# Antibody substitutions against a bacterial mRNA interferase

The target is a bacterial mRNA interferase: MAMVAIKRFSVWGVDLDPTKGSEQSGFRPVLVISPDVMNNHLNTVIVAPMTTSLRGWPTRVQIEHQAKTGEVALDQIRTIDKIRLKKNMGLLETRFHRNIYSVLAEIFSK

The starting Fv, numbered sequentially along each chain: VH: QITLKESGPTLVKPTQTLTLTCTVSGFSLDYTEDNWIRQPPGKALEWLGVILDDGETDYNAAFMSRLTITKDNSKNQVVLTMNNMDPVDTATYYCARLSLGDNENIKVYWGQGTLVTVSS VL: DIQMTQSPSSLSASVGDRVTITCKASQDIGLLLAWYQQKPGKAPKLLIYDVDTRATGVPDRFSGSGYGTDFTFTISSLQPEDIATYFCQQVINNPATFGQGTKLEIK

The two are predicted to dock like this:
Amino acid sequence: MAMVAIKRFSVWGVDLDPTKGSEQSGFRPVLVISPDVMNNHLNTVIVAPMTTSLRGWPTRVQIEHQAKTGEVALDQIRTIDKIRLKKNMGLLETRFHRNIYSVLAEIFSK
Amino acid sequence: QITLKESGPTLVKPTQTLTLTCTVSGFSLDYTEDNWIRQPPGKALEWLGVILDDGETDYNAAFMSRLTITKDNSKNQVVLTMNNMDPVDTATYYCARLSLGDNENIKVYWGQGTLVTVSS
Amino acid sequence: DIQMTQSPSSLSASVGDRVTITCKASQDIGLLLAWYQQKPGKAPKLLIYDVDTRATGVPDRFSGSGYGTDFTFTISSLQPEDIATYFCQQVINNPATFGQGTKLEIK
């Protein structure tokens, strides 16, 4: 795809999944973690939710994005259809990418 | 400021191989992807392929059997090679760079294009 | 491949008019659509991406809307320098296909 809109480590707003008693209305940010070769060809992408709740778990990466502090929840990765990506929120700053790779490697290398 | 310029032959005979070079001037630490796009006279733009920041390529399936995109970072050049040219491949060929900075909107830089005529 | 169909193929309008061009995708592309301007003898210029986001330096009179398969590009008040051919492009899957274009002329 010449002008690939969905890039690895881009942040997108998606509709919140309904849950009882705790959901928020509006878009929830997710981080695209699938490689661009997949993002260019599949109907789906692999994402991790982002949250402002700072739990500090080993599977979470603290980040800053658009002047807000939060966490990437690598313990909650999922596959979603590309058409559910509703709002482009820009690329996550490169200074956080290494830590995301490190946590992913720890989750999957045992 | 990024600028792009295509160079190479303007006339190619049928069955010959076309080689076009896109020379990129300027420097950026942004993530970039370099594309080749063509426009036959009076027709729509056709995306040919891309070379990603890490050197991986992706090609339009209609052309992938005869298309190669490479880059030479020491010369800031992106090269299109297209085998077995045919008169239907007559078009203006463009290189275009997508550039993404942290938290920034996308930027797309286009070369001015070069007309390649395929004719006996 | 995803086909992009533009309407109309050509259009004449007066300076100050509101101009509307439509683009239809052969399948759901969500919001992954861009609009380009190509002036005669020049390379295309990106105007709008993600349906409604203007590229840097693009005047406010250019806007876009739509989702899924039906998309609209609007020039709110046509200026003389807007004489061009306009293209849509889907960017959801390879190959990233373009519409055939809409040639815009001034009366």

Nothing here is measured; every structure and outcome is a computed prediction.

## Design 1

Q: Consider VH Tyr31→Asp/Glu33→Trp/Leu100→Phe/Asp102→Glu. Does it raise, lower or preserve binding?

A: It raises predicted binding and becomes the current lead. VH Trp33 gives up glutamate's salt bridge to target Lys7, but removes a negative charge near target Asp36 and lies against Ala5, Lys7, Asp36 and Asn40. VH Asp31 and Asp53 now pair with that lysine instead. VH Phe100 adds target Ala5, and VH Glu102 adds a hydrogen bond to target Thr94. Broader packing with the lysine still paired may explain the gain, though individual contributions are not separated.

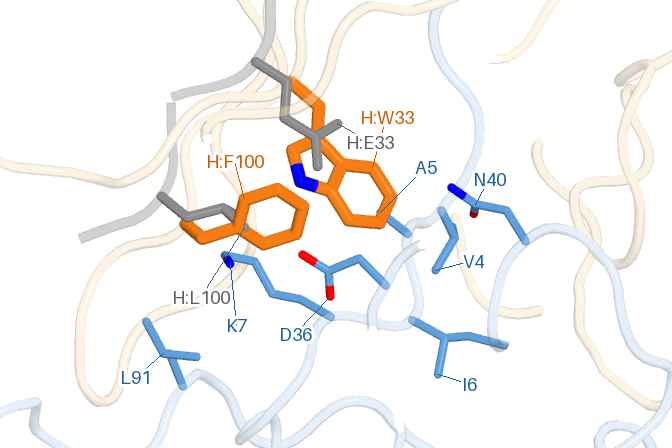
VH Glu33→Trp/Leu100→Phe near target Ala5, Lys7 and Asp36, with old side chains gray, new ones orange and target residues blue. Throughout, dashed lines are the polar contacts of just the one model drawn; the text follows the consensus of the predictions, so the two can differ.

## Design 2

Q: Does VH Asn35→Arg with VL Gly30→Ser/Asp50→Glu/Asn93→Arg compromise recognition?

A: Yes, predicted recognition suffers, so the lead stays. VL Arg93 trades a hydrogen bond with target Lys82 for one with Asn43, while VL Ser30 and Glu50 bond to the target's Leu85 backbone and Asn88. These gains may not offset losing the VH Asp53 salt bridge and VH Phe100's contact with target Ala5.

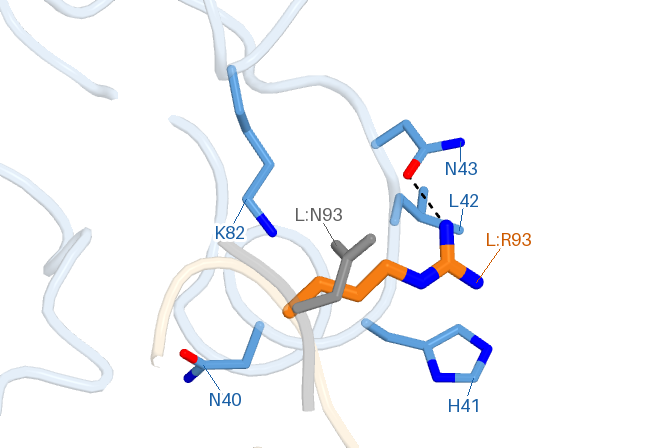
VL Asn93→Arg near target Asn43 and Lys82.

## Design 3

Q: Could VH Thr32→Tyr/Asn105→Pro weaken the interaction?

A: Unlikely; it is predicted to strengthen it, and both substitutions are kept. VH Pro105 meets target Asn88 and Gly90, where asparagine had no lasting contact, and VH Gly101 gains a backbone hydrogen bond with target Leu91. Proline may steady the CDR-H3 loop. VH position 32 has no consistent target contact before or after, but could help indirectly.

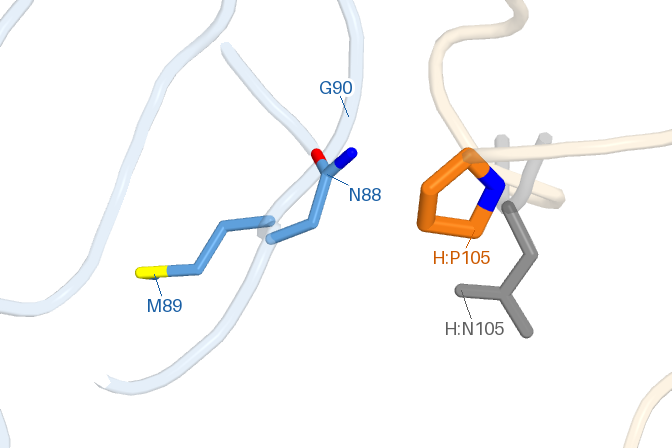
VH Asn105→Pro beside target Asn88, Met89 and Gly90.

## Design 4

Q: What does VH Phe100→Leu do to the interaction?

A: It greatly loosens the modelled interaction, so phenylalanine stays. The ring spans target Ala5, Lys7 and Leu91, whereas leucine retains only Lys7. The neighbouring VH Gly101 also loses its backbone bond, suggesting that the ring both fills this site and positions the loop.

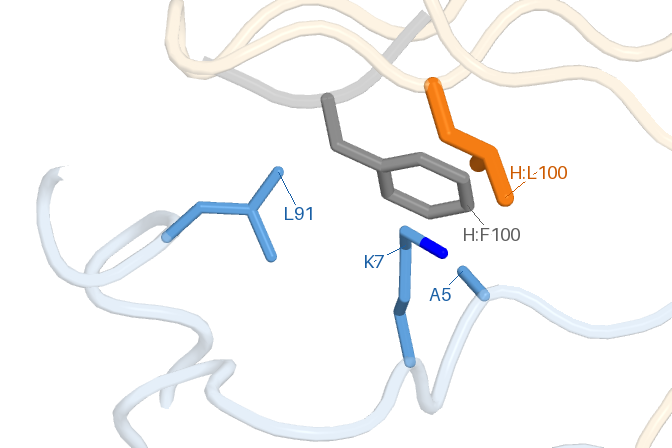
VH Phe100→Leu among target Ala5, Lys7 and Leu91.

## Design 5

Q: Would VH Ile106→Pro bind more weakly than the current lead, or more strongly?

A: More strongly, by prediction, and it becomes the lead. Isoleucine only grazes target Ala5 and Asn88; proline rests against Met1 and Asn88. VH Glu102 also regains hydrogen bonds to target Thr94 that were lost in design 3. Consecutive prolines may hold the loop in a shape that fits.

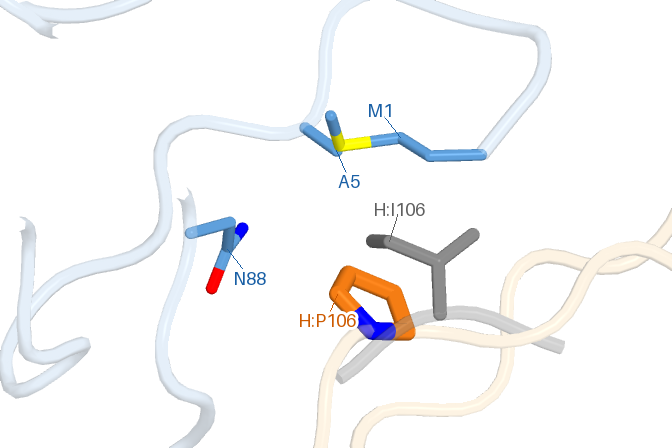
VH Ile106→Pro near target Met1, Ala5 and Asn88.

## Design 6

Q: Consider VH Phe100→Glu with VL Val91→Met. Does it raise, lower or preserve binding?

A: It lowers predicted binding sharply and is dropped. VH Glu100 keeps target Leu91 but loses Ala5 and Lys7, forming no salt bridge with the lysine. VL Met91 loses target Met3. A carboxylate probably substitutes poorly for the ring's nonpolar surface, although the methionine may share the cost.

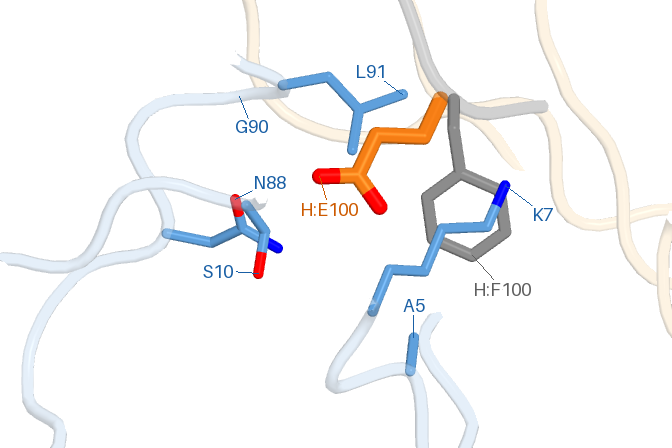
VH Phe100→Glu near target Ala5, Lys7 and Leu91.

## Design 7

Q: Does VH Leu52→Gly compromise recognition?

A: No, predicted recognition is about the same, and the lead is retained. Leucine merely brushes target Asp36, Val37 and Asn40, so removing it probably sacrifices little packing. The VH Asp53 salt bridge disappears, but so does that residue's unfavourable closeness to target Asp36.

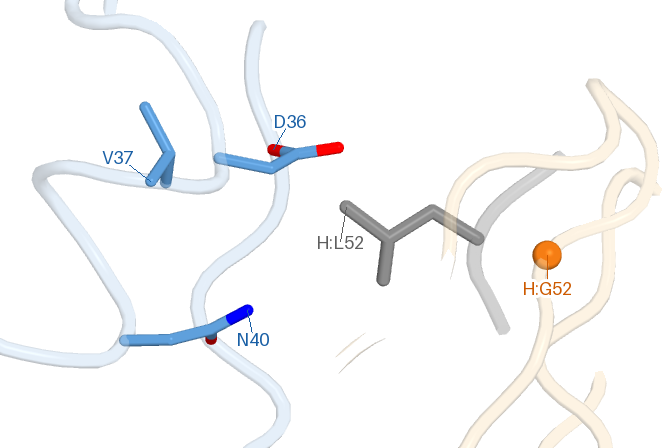
VH Leu52→Gly beside target Asp36, Val37 and Asn40.

## Design 8

Q: Could VL Asn94→Asp weaken the interaction?

A: Unlikely; binding is expected to stay similar, and the lead keeps asparagine. Packing shifts from target Val4 to Asn40, while the backbone hydrogen bond with Asn40 persists. That bond uses no side-chain atoms, which may explain the tolerance.

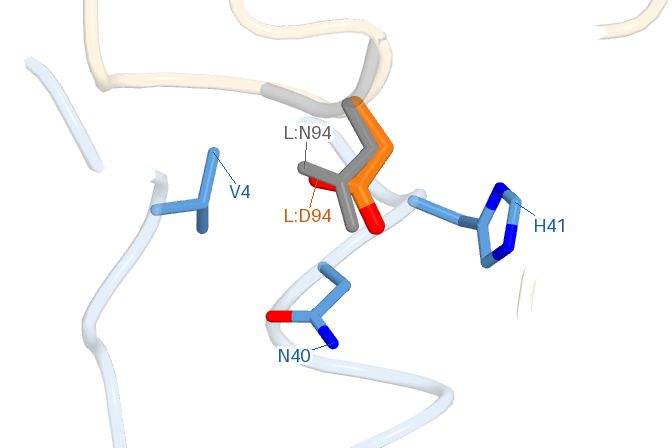
VL Asn94→Asp near target Val4 and Asn40.

## Design 9

Q: What does VH Leu98→Met/Phe100→Glu with VL Leu31→Asp/Asn94→Ser do to the interaction?

A: It loosens the predicted interaction severely and is discarded. VL Asp31 gains a salt bridge to target Lys86, and VH Glu100 bonds to target Asn88. However, VH position 100 again loses target Ala5 and Lys7, VH Met98 exchanges target Met3 for Met1, and VL Ser94 loses target Val4. Design 4 makes the missing ring a likely contributor.

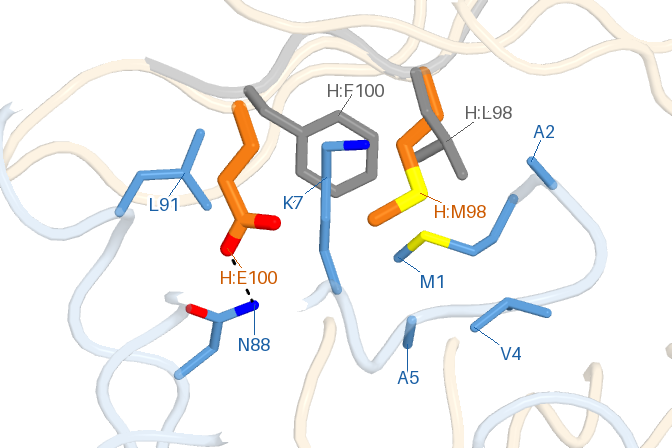
VH Leu98→Met/Phe100→Glu near target Met1, Ala5, Lys7 and Asn88.

## Design 10

Q: Would VH Glu56→Lys/Glu102→Ser/Pro106→Leu with VL Leu32→Glu bind more weakly than the current lead, or more strongly?

A: Far more weakly, by prediction, so the lead stands. In the lead, these positions touch target Val37, Glu93 and Thr94, Met1 and Asn88, and Trp12, respectively. The variant cannot be placed reliably on the target, so contacts cannot identify the cause.

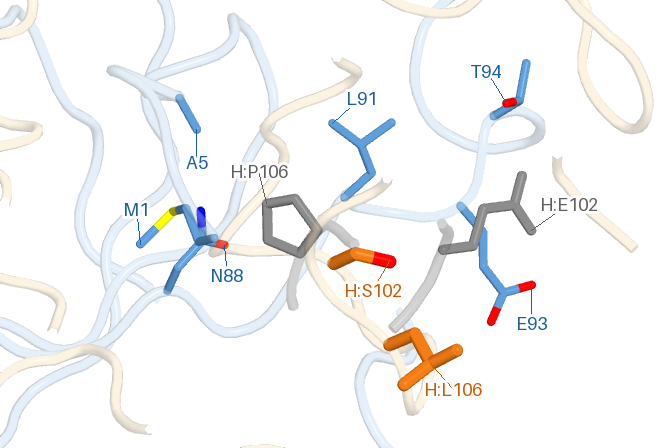
VH Glu102→Ser/Pro106→Leu laid onto the earlier design's pose, near target Met1, Asn88, Glu93 and Thr94.

## Design 11

Q: Consider VL Val91→Thr. Does it raise, lower or preserve binding?

A: It roughly preserves computed binding and is not adopted. Threonine keeps target Met3 but loses Ala2, against which VL Gln89 now settles. Its valine-like shape probably keeps the disturbance small.

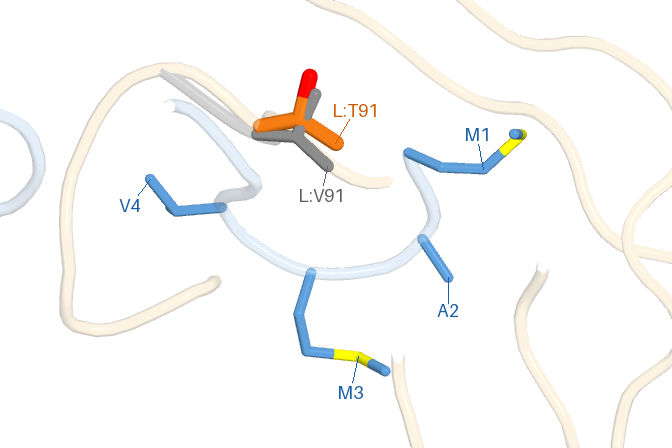
VL Val91→Thr beside target Ala2 and Met3.

## Design 12

Q: Does VL Asp28→Leu/Gln89→Phe compromise recognition?

A: Yes, predicted recognition falls steeply, and neither substitution is kept. In the lead, VL Asp28 touches target Ile83 and VL Gln89 bonds to the target's Ala2 backbone. Phenylalanine cannot make that bond and might crowd the site, but without a dependable model of this complex, that remains conjecture.

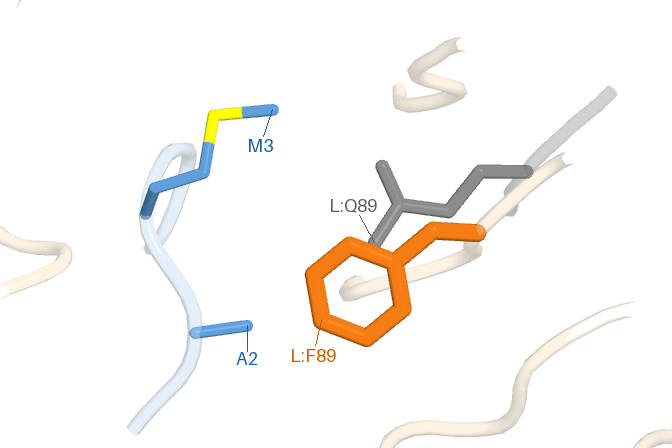
VL Gln89→Phe with target Ala2 and Met3.

## Design 13

Q: Could VH Trp33→Asn weaken the interaction?

A: Yes, weaker binding is predicted, so tryptophan stays. Its broad ring covers target Ala5, Lys7, Asp36 and Asn40, while asparagine only skims Met3. The small polar side chain seems unable to span this surface.

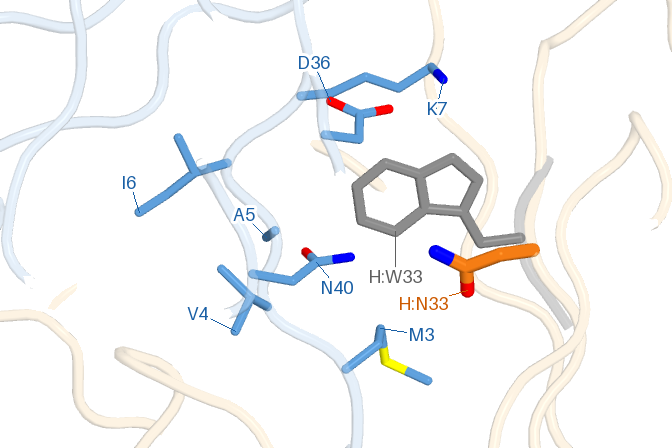
VH Trp33→Asn near target Ala5, Lys7, Asp36 and Asn40.

## Design 14

Q: What does VH Trp33→Asp/Asp54→Gln/Asn103→Gly with VL Asn93→Ile do to the interaction?

A: It loosens the modelled interaction and is set aside. VH Asp33 replaces broad packing with a salt bridge to target Lys7, while VH Asp31 and Asp53 lose theirs. VH Gly103 keeps its backbone bonds but forfeits side-chain bonds to target His65, Gln66 and Glu93. VL Ile93 trades a bond to target Lys82 for contact with His41 and Leu42. VH position 54 stays out of steady contact. Several of these losses could contribute.

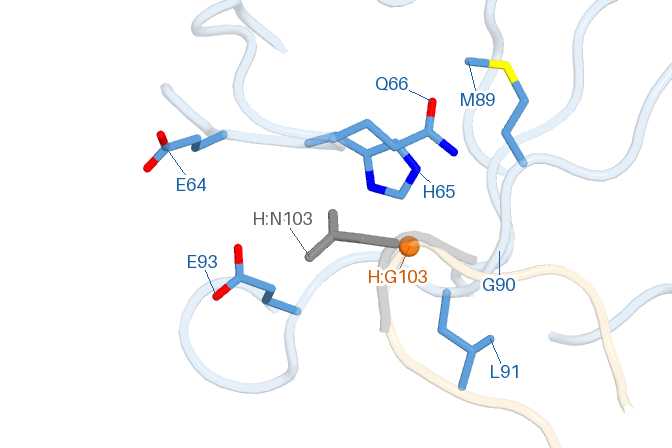
VH Asn103→Gly near target His65, Gln66, Leu91 and Glu93.

## Design 15

Q: Would VH Asn103→His/Glu104→Lys with VL Ile29→Glu/Ile92→Gly bind more weakly than the current lead, or more strongly?

A: Much weaker binding is predicted, leaving the lead unchanged. VH His103 retains asparagine's hydrogen bonds, and VH Lys104 and VL Glu29 scarcely reach the target. VL Gly92 loses packing against target Lys82 and Ile83. The contacts do not fully explain so large a drop; a charge at VL position 29 might also unsettle its loop.

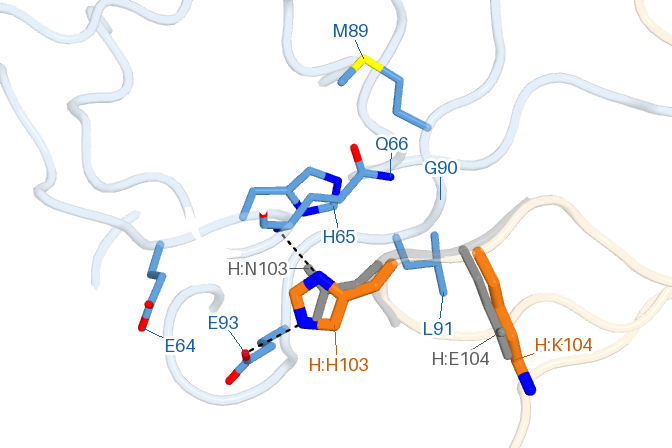
VH Asn103→His/Glu104→Lys near target His65, Gln66, Leu91 and Glu93.

## What the predictions favour

Design 5 is the overall best, predicted to bind far better than the start. It carries VH Tyr31→Asp/Thr32→Tyr/Glu33→Trp/Leu100→Phe/Asp102→Glu/Asn105→Pro/Ile106→Pro.

Its sequence: VH: QITLKESGPTLVKPTQTLTLTCTVSGFSLDDYWDNWIRQPPGKALEWLGVILDDGETDYNAAFMSRLTITKDNSKNQVVLTMNNMDPVDTATYYCARLSFGENEPPKVYWGQGTLVTVSS VL: DIQMTQSPSSLSASVGDRVTITCKASQDIGLLLAWYQQKPGKAPKLLIYDVDTRATGVPDRFSGSGYGTDFTFTISSLQPEDIATYFCQQVINNPATFGQGTKLEIK

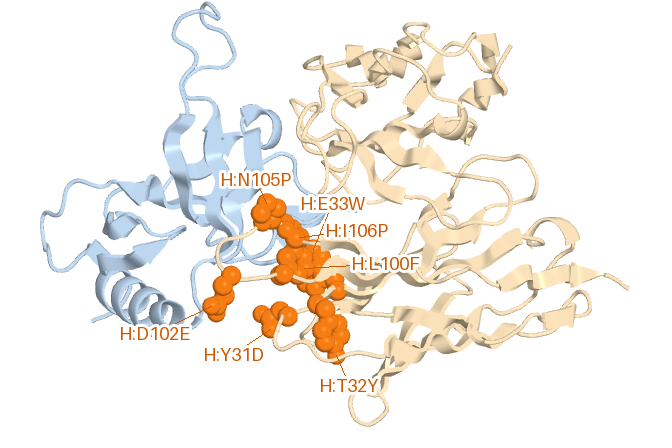
The final complex, with the target pale blue, the binder pale orange and side chains that differ from the start as orange spheres.

The predictions favour large aromatics around target Ala5 and Lys7, namely VH Phe100 and Trp33, and proline at VH 106 against target Met1 and Asn88. Single substitutions support each choice. VH Asp31 beside target Lys7, VH Pro105, and hydrogen-bonding side chains at VH 102 and 103 facing target Thr94 and His65 belong to the favoured pattern, but are tested only in groups. The same caution applies to retaining polar VL Gln89 at target Ala2 and hydrophobic VL Ile92 at target Lys82 and Ile83.

Glycine at VH 52, threonine at VL 91 and aspartate at VL 94 appear tolerated. The predictions disfavour smaller or acidic replacements for either aromatic, even in designs that gain a hydrogen bond or salt bridge in exchange.